# Nanobody variants against a bacterial TfoX/Sxy family DNA transformation protein

Target sequence: MKQSELTQFRNIGKTVAKRLASINIKTFDDLAKVGSATAYQMLSADTGQRLPVCYYLYSLEGALQDRHWDDFSEEEKYQLRVAAGVVS

Starting nanobody (VHH): EVQLVESGGRLVRTGGSLRLSCAASGFTDDIYFFGWFRQAPGKEREVVAAIILDLGNILHADSVKGRFTISRDNAKNTVYLQMNSLKPEDTAVYYCAAIFYSASRRRPTQYWGQGTQVTVSS

Predicted starting complex, target first:
Amino acid sequence: MKQSELTQFRNIGKTVAKRLASINIKTFDDLAKVGSATAYQMLSADTGQRLPVCYYLYSLEGALQDRHWDDFSEEEKYQLRVAAGVVS
Amino acid sequence: EVQLVESGGRLVRTGGSLRLSCAASGFTDDIYFFGWFRQAPGKEREVVAAIILDLGNILHADSVKGRFTISRDNAKNTVYLQMNSLKPEDTAVYYCAAIFYSASRRRPTQYWGQGTQVTVSS
């Protein structure tokens, strides 16, 4: 079952949803199948820039888990950064 | 079990061309991301190119657009990366990657090849 609009999910605003749609990630199922870390990497590769992790990486994982992006522990945030290849 | 086998990495001169291949086997689920990452010494791993099968999309990283082309032979479950106009900045280990979505677990699972070295000399 496909979801009709990503802006209906926690943490995802119009800007992020538009960028996801440009790489054909339009529904919750689309996002869930690729995962937050891979979606972040795809967006970064598409734009040619390292995207902000809070607006993109944590927000996408939060949308998948129905959690606020700032609700992740520092350990959880670190594991997400490792998965996305953006450890700093 | 799932296996990804890369081949084709080698030393080439600036301006040269190279074709990488990756064959996937041992899977029972559909592949939803099939493509290439790379990692140069001291740099973060990055997506180079991918085919997102269920989404019907091909992605090329901005840094390789116009120079690299990803393609797939669906009959052989093999993805190719044609690399033209190579630059020293393209020197990296290139990893094949595939993501499967487990309907029973509702989570993606990533599989990686062992990597193939591409070195571009001046």
């Amino acid at each position: 079952m496909k979801q009709s609009e990503l802006t209906q999910f926690r943490n995802i605003g119009k800007t992020v949803a538009k960028r996801l749609a440009s790489i054909n990630i339009k529904t919750f199922d689309d996002l869930a199948k690729v995962g937050s870390a891979t979606a972040y990497q795809m967006l970064s590769a598409d734009t040619g820039q390292r995207l902000p992790v809070c607006y993109y990486l944590y927000s996408l994982e939060g949308a998948l888990q129905d959690r606020h992006w700032d609700d992740f522990s520092e350990e959880e945030k670190y594991q997400l950064r490792v998965a996305a290849g953006v450890v700093s | 079990e799932v296996q990804l086998v890369e081949s084709g990495g080698r030393l080439v001169r600036t301006g040269g061309s190279l074709r990488l291949s990756c064959a996937a086997s041992g899977f029972t689920d559909d592949i939803y991301f099939f493509g290439w990452f790379r990692q140069a010494p001291g740099k973060e791993r990055e997506v180079v190119a991918a085919i997102i099968l269920d989404l019907g999309n091909i992605l090329h990283a901005d840094s390789v657009k116009g120079r690299f082309t990803i393609s797939r032979d669906n009959a052989k479950n093999t993805v190719y990366l044609q690399m033209n106009s190579l630059k020293p900045e393209d020197t990296a280990v290139y990893y094949c990657a595939a993501i499967f979505y487990s309907a029973s677990r509702r989570r993606p699972t990533q599989y990686w090849g062992q990597g193939t070295q591409v070195t571009v000399s001046s």

Residues are numbered sequentially along each chain, without an antibody numbering scheme. The site on the target was largely helical, with V34, T38, Q41, M42 and A45 offering a packing surface and K33, D46 and R50 supplying charges. The nanobody met it with all three CDR loops and part of its framework.

Every structure here, like every gain, loss or tie, was computed rather than measured. Each design was built on the baseline, the best design up to that point, and compared with it.

## Y32D+F33L+L55I

In CDR1, Y32 lay against target K33, and F33 against target T38 and M42. L55 in CDR2 touched target N24 and D30, with a backbone hydrogen bond to N24. The design ranked far worse. It had no reliable pose; losing both aromatic rings may have mattered, but no change was isolated.

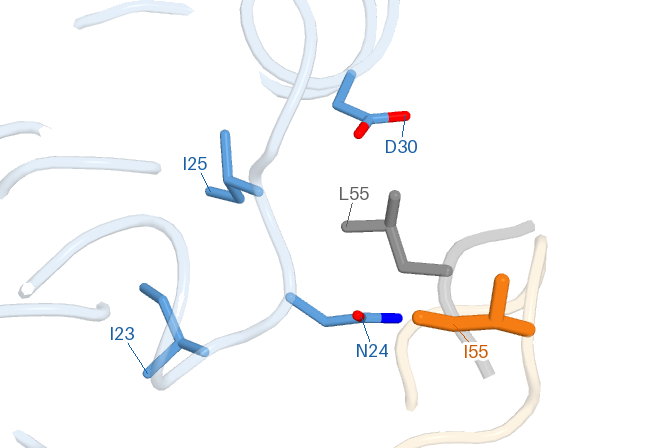
L55I overlaid on the earlier pose, with the old side chain gray, the new one orange and target I23, N24, I25 and D30 blue. Throughout, dashed lines are the polar contacts of just the one model drawn; the description keeps to bonds found in a majority of the models.

## P108L

P108 in CDR3 rested on target V34. With leucine there, predicted affinity decreased sharply, and the binder could not be placed confidently. Leucine may have been too bulky, or the loop may have missed proline's rigidity.

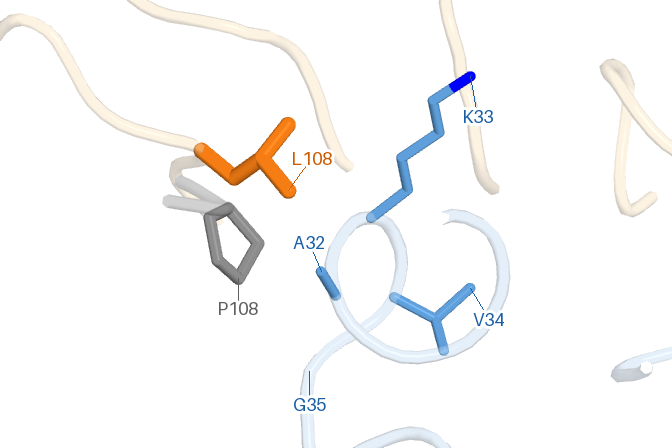
P108L overlaid on the earlier pose, beside target A32 to G35.

## P108N

The same proline, against target V34, became asparagine. This design ranked better and became the baseline. N108 hydrogen-bonded to the backbone of target A32 and K33, suggesting that a compact amide suited the exposed main chain. Elsewhere, binder R45 gained contact with target G85, I99 reached target V34, and R106 formed a salt bridge with target D29.

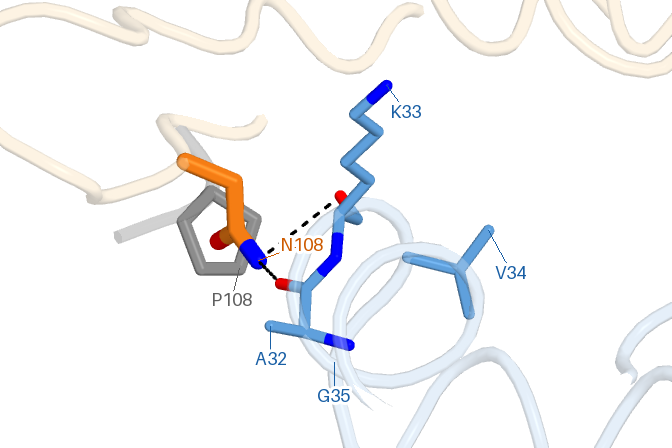
P108N beside target A32, K33, V34 and G35.

## N57S+I99V+N108V

N57 in CDR2 hydrogen-bonded to the backbone of target I23. In CDR3, I99 touched target V34 and T38, while N108 held its backbone bonds. The predicted effect was strongly negative, with no dependable pose. Valine's side chain cannot hydrogen-bond, making position 108 a plausible but unproven cause.

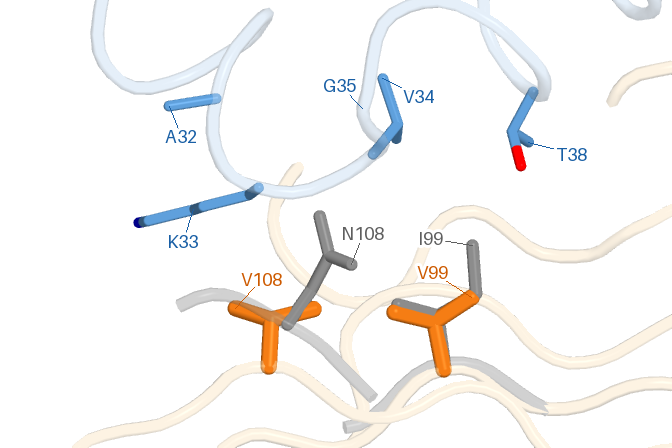
N108V and I99V overlaid on the earlier pose, near target A32 to G35 and T38.

## F33V

Valine replaced the CDR1 ring that covered target T38 and M42. Predicted affinity was essentially unchanged, so the baseline kept F33. V33 only grazed target V34 and T38. Binder Q110 gained a hydrogen bond to target T38, while I99 lost target V34 and R106 lost its salt bridge. The ring appeared dispensable.

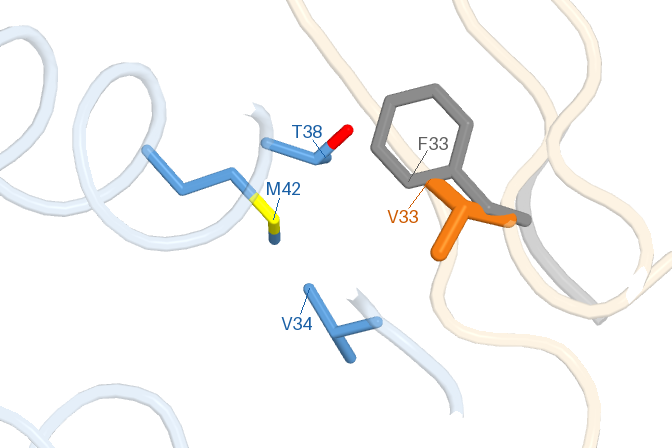
F33V with target V34, T38 and M42.

## N108F

N108, bonded to the backbone of target A32 and K33, became phenylalanine. The variant was predicted to bind far worse. Its pose was uncertain, but the ring could not supply the amide's hydrogen bonds and may have crowded the site.

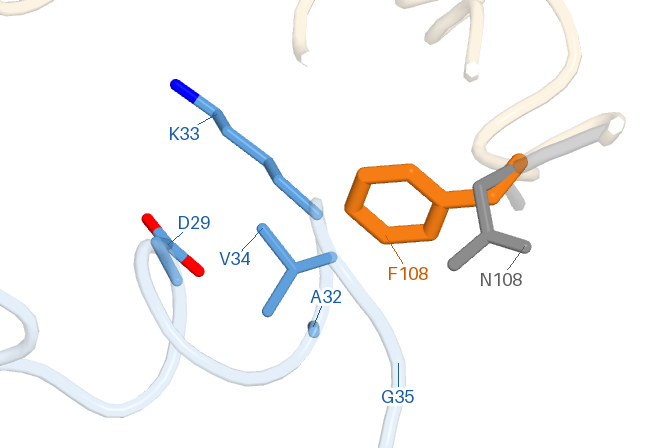
N108F overlaid on the earlier pose, near target D29 and A32 to G35.

## I52N+D54Q+R106Y

In CDR2, I52 contacted target M42 and D54 formed a salt bridge with target K33; R106 in CDR3 paired with target D29. Together the changes were expected to reduce affinity greatly. No trustworthy pose emerged. Removing both charges while making a hydrophobic contact polar offered several possible causes.

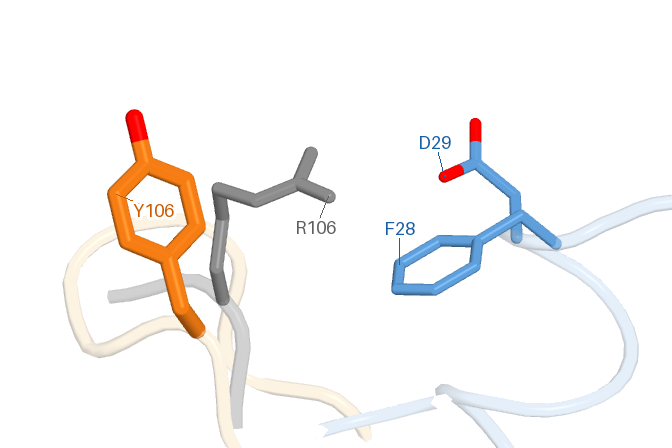
R106Y overlaid on the earlier pose, beside target F28 and D29.

## F33H+I52L+N108S

Binder F33 and I52 shared target M42, F33 also met target T38, and N108 bonded to the target backbone. This combination ranked far worse and gave no convincing pose. Serine may have been too short to replace asparagine, or histidine too polar for the patch.

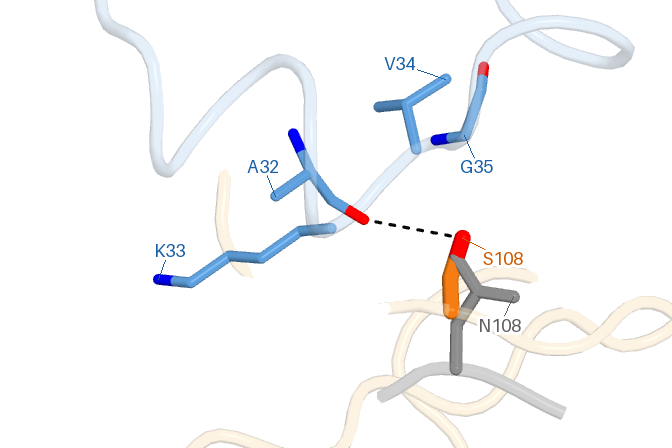
N108S with target A32, K33, V34 and G35.

## Y32L

In the baseline, Y32 of CDR1 lay against target K33 and V34. Changing it to leucine had a large negative predicted effect. The new contacts were unresolved, but hydrophobicity alone seemed insufficient: a flat ring may fit better along lysine's long side chain.

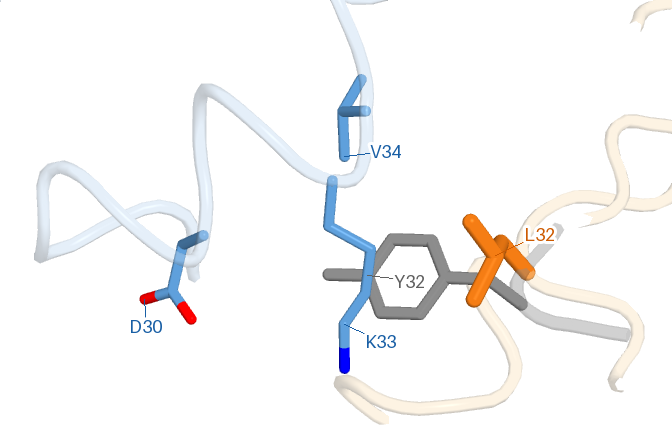
Y32L near target D30, K33 and V34.

## Y32D+F33L+N108H

These changes replaced the CDR1 rings over target K33, V34, T38 and M42, along with the backbone-binding asparagine of CDR3. Predicted affinity decreased steeply, and the pose was unreliable. Single changes had already shown positions 32 and 108 to be sensitive, so either could have contributed.

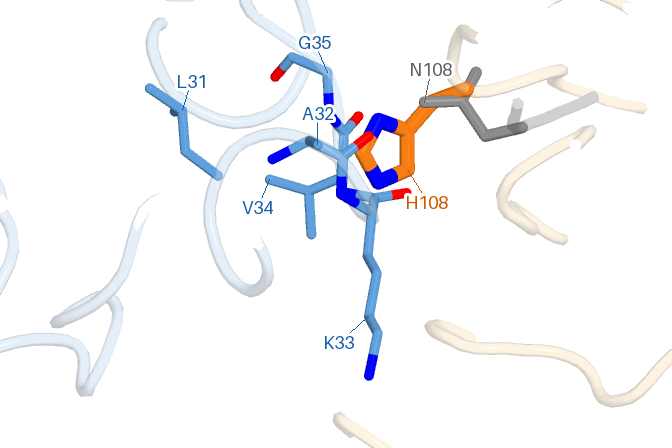
N108H overlaid on the earlier pose, near target L31 to G35.

## Y101S

Y101 in CDR3 also leaned on target K33. The serine variant ranked worse. It could not be positioned with confidence, although so short a side chain probably gave up the ring's packing against the lysine.

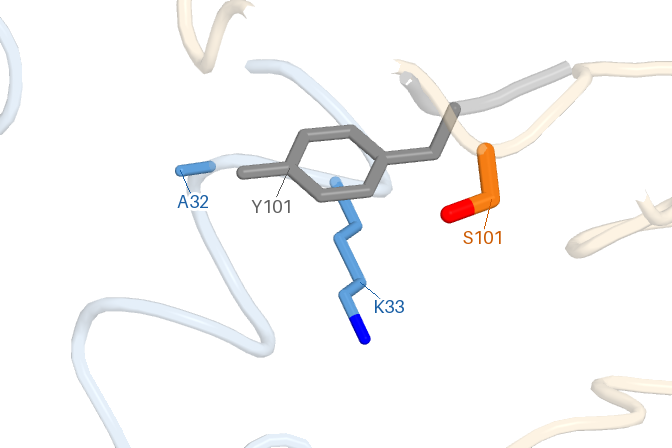
Y101S beside target A32 and K33.

## L59W

L59 in CDR2 touched target M42 and D46. With tryptophan, the nanobody was predicted to bind worse. W59 kept those partners and added target I23 and A45, but binder F33 lost target M42, E44 lost its packing against target R50, and R45 lost a hydrogen bond to the backbone of target A83. Binder D62 also came near the like-charged target D46. The larger ring apparently gained local contact by disturbing the wider fit.

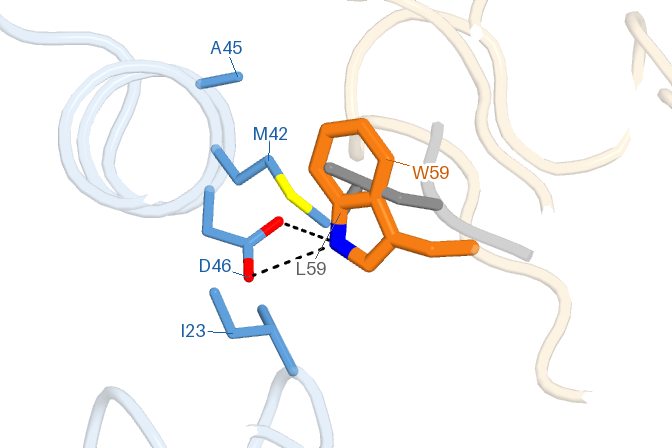
L59W among target I23, M42, A45 and D46.

## N57S

N57, the CDR2 residue bonded to the backbone of target I23, was now changed alone. The predicted effect was positive, and S57 entered the baseline. Serine merely brushed target N24, so the contacts did not explain the gain. The result suggested that the earlier loss with N57S+I99V+N108V involved one or both valines.

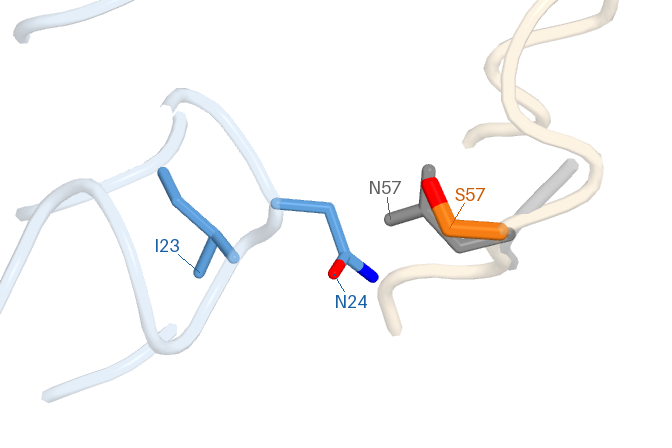
N57S beside target I23 and N24.

## Y32R+S57G+N108L

Binder Y32 contacted target K33 and V34, S57 lightly touched target N24, and N108 bonded to the backbone of target A32 and K33. The design ranked far worse, without a credible pose. Arginine may have been repelled by target K33, and leucine lacked the amide, but their effects could not be separated from glycine's.

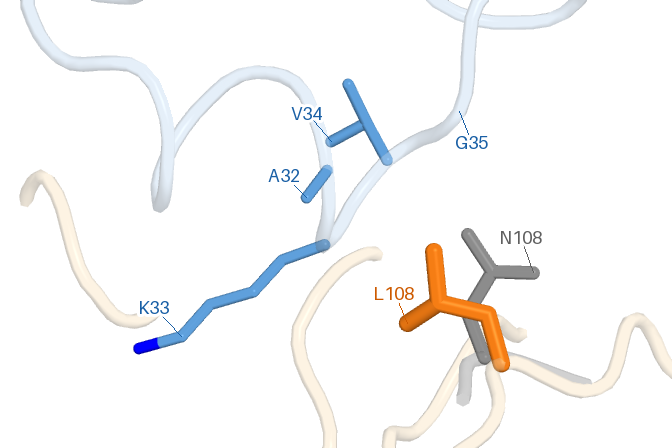
N108L overlaid on the earlier pose, beside target A32 to G35.

## F33V+I52L+F100R

Binder F33 covered target T38 and M42, I52 touched target M42, and F100 in CDR3 had no consistent target contact. Predicted affinity increased greatly, and all three changes joined the baseline.

V33 sat against target V34 and T38, L52 retained target M42, and R100 still had no steady partner. Binder D54 added packing against target K33, Y101 reached target A32, and Q110 hydrogen-bonded to the backbone of target A83, while Y32 and I99 lost target V34. The loops may have settled into a better fit. Since F33V alone had been neutral, the gain probably needed another of the changes or their combination.

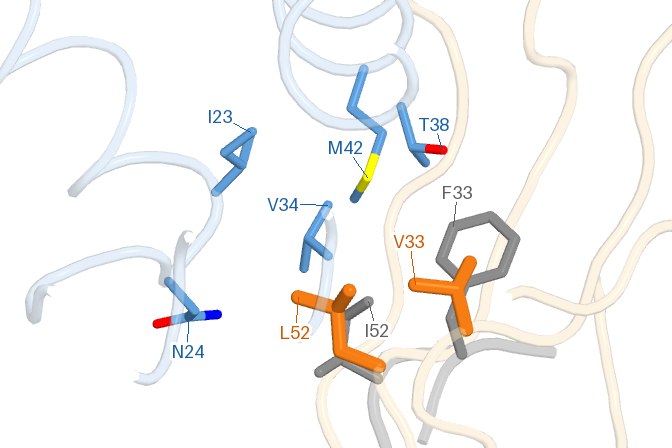
F33V and I52L with target I23, N24, V34, T38 and M42.

## S57Q+Y101Q+Q110I

S57 now rested against target N24. In CDR3, Y101 covered target A32 and K33, and Q110 bonded to the backbone of target A83. The variant was predicted to bind far worse and was not kept. No reliable pose was available, but losing the ring and the hydrogen-bonding side chain at 110 could both have hurt.

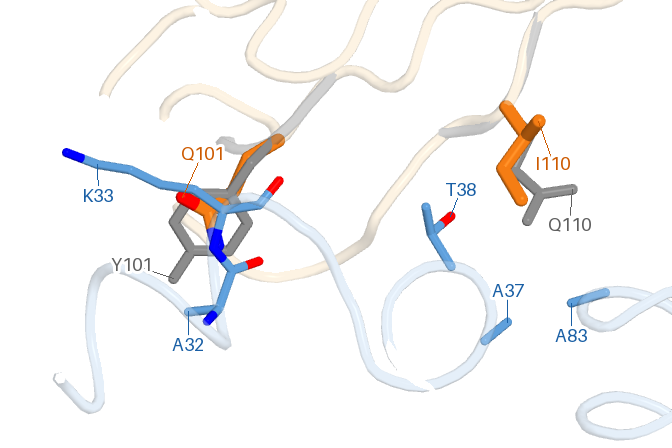
Y101Q and Q110I overlaid on the earlier pose, near target A32, K33, A37, T38 and A83.

## F33V+I52L+N57S+F100R+P108N

The best design overall carried these five changes and ranked far better than the start, with a confidently predicted interface.

Final sequence: EVQLVESGGRLVRTGGSLRLSCAASGFTDDIYVFGWFRQAPGKEREVVAAILLDLGSILHADSVKGRFTISRDNAKNTVYLQMNSLKPEDTAVYYCAAIRYSASRRRNTQYWGQGTQVTVSS

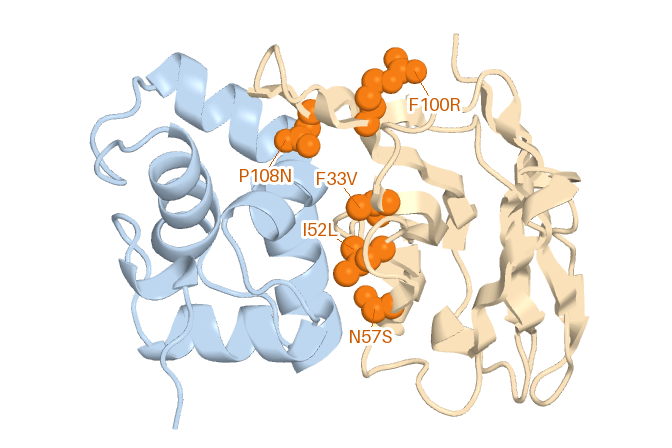
The final complex, with the target pale blue, the binder pale orange and side chains differing from the start as orange spheres.

## What the predictions favored

The clearest preferences centered on target A32 to V34. The predictions favored asparagine at binder position 108 to hydrogen-bond with that backbone, and tyrosines at 32 and 101 against target K33, which also paired with the acidic binder D54.

Over target V34, T38 and M42, the best design used moderately sized aliphatic residues: V33, L52, L59 and I99. Serine was preferred to asparagine at 57, while the separate contributions of L52 and R100 remained unknown. Binder Q110 and R45 bonded to the backbone of target A83. In the unvaried framework, F37 and V47 packed against target Q41, and E44 and K65 formed salt bridges with target R50 and D46, respectively.

The predictions argued against bulky hydrophobic residues at binder position 108, leucine at 32, serine at 101 and tryptophan at 59, where extra local contact came with a poorer fit elsewhere.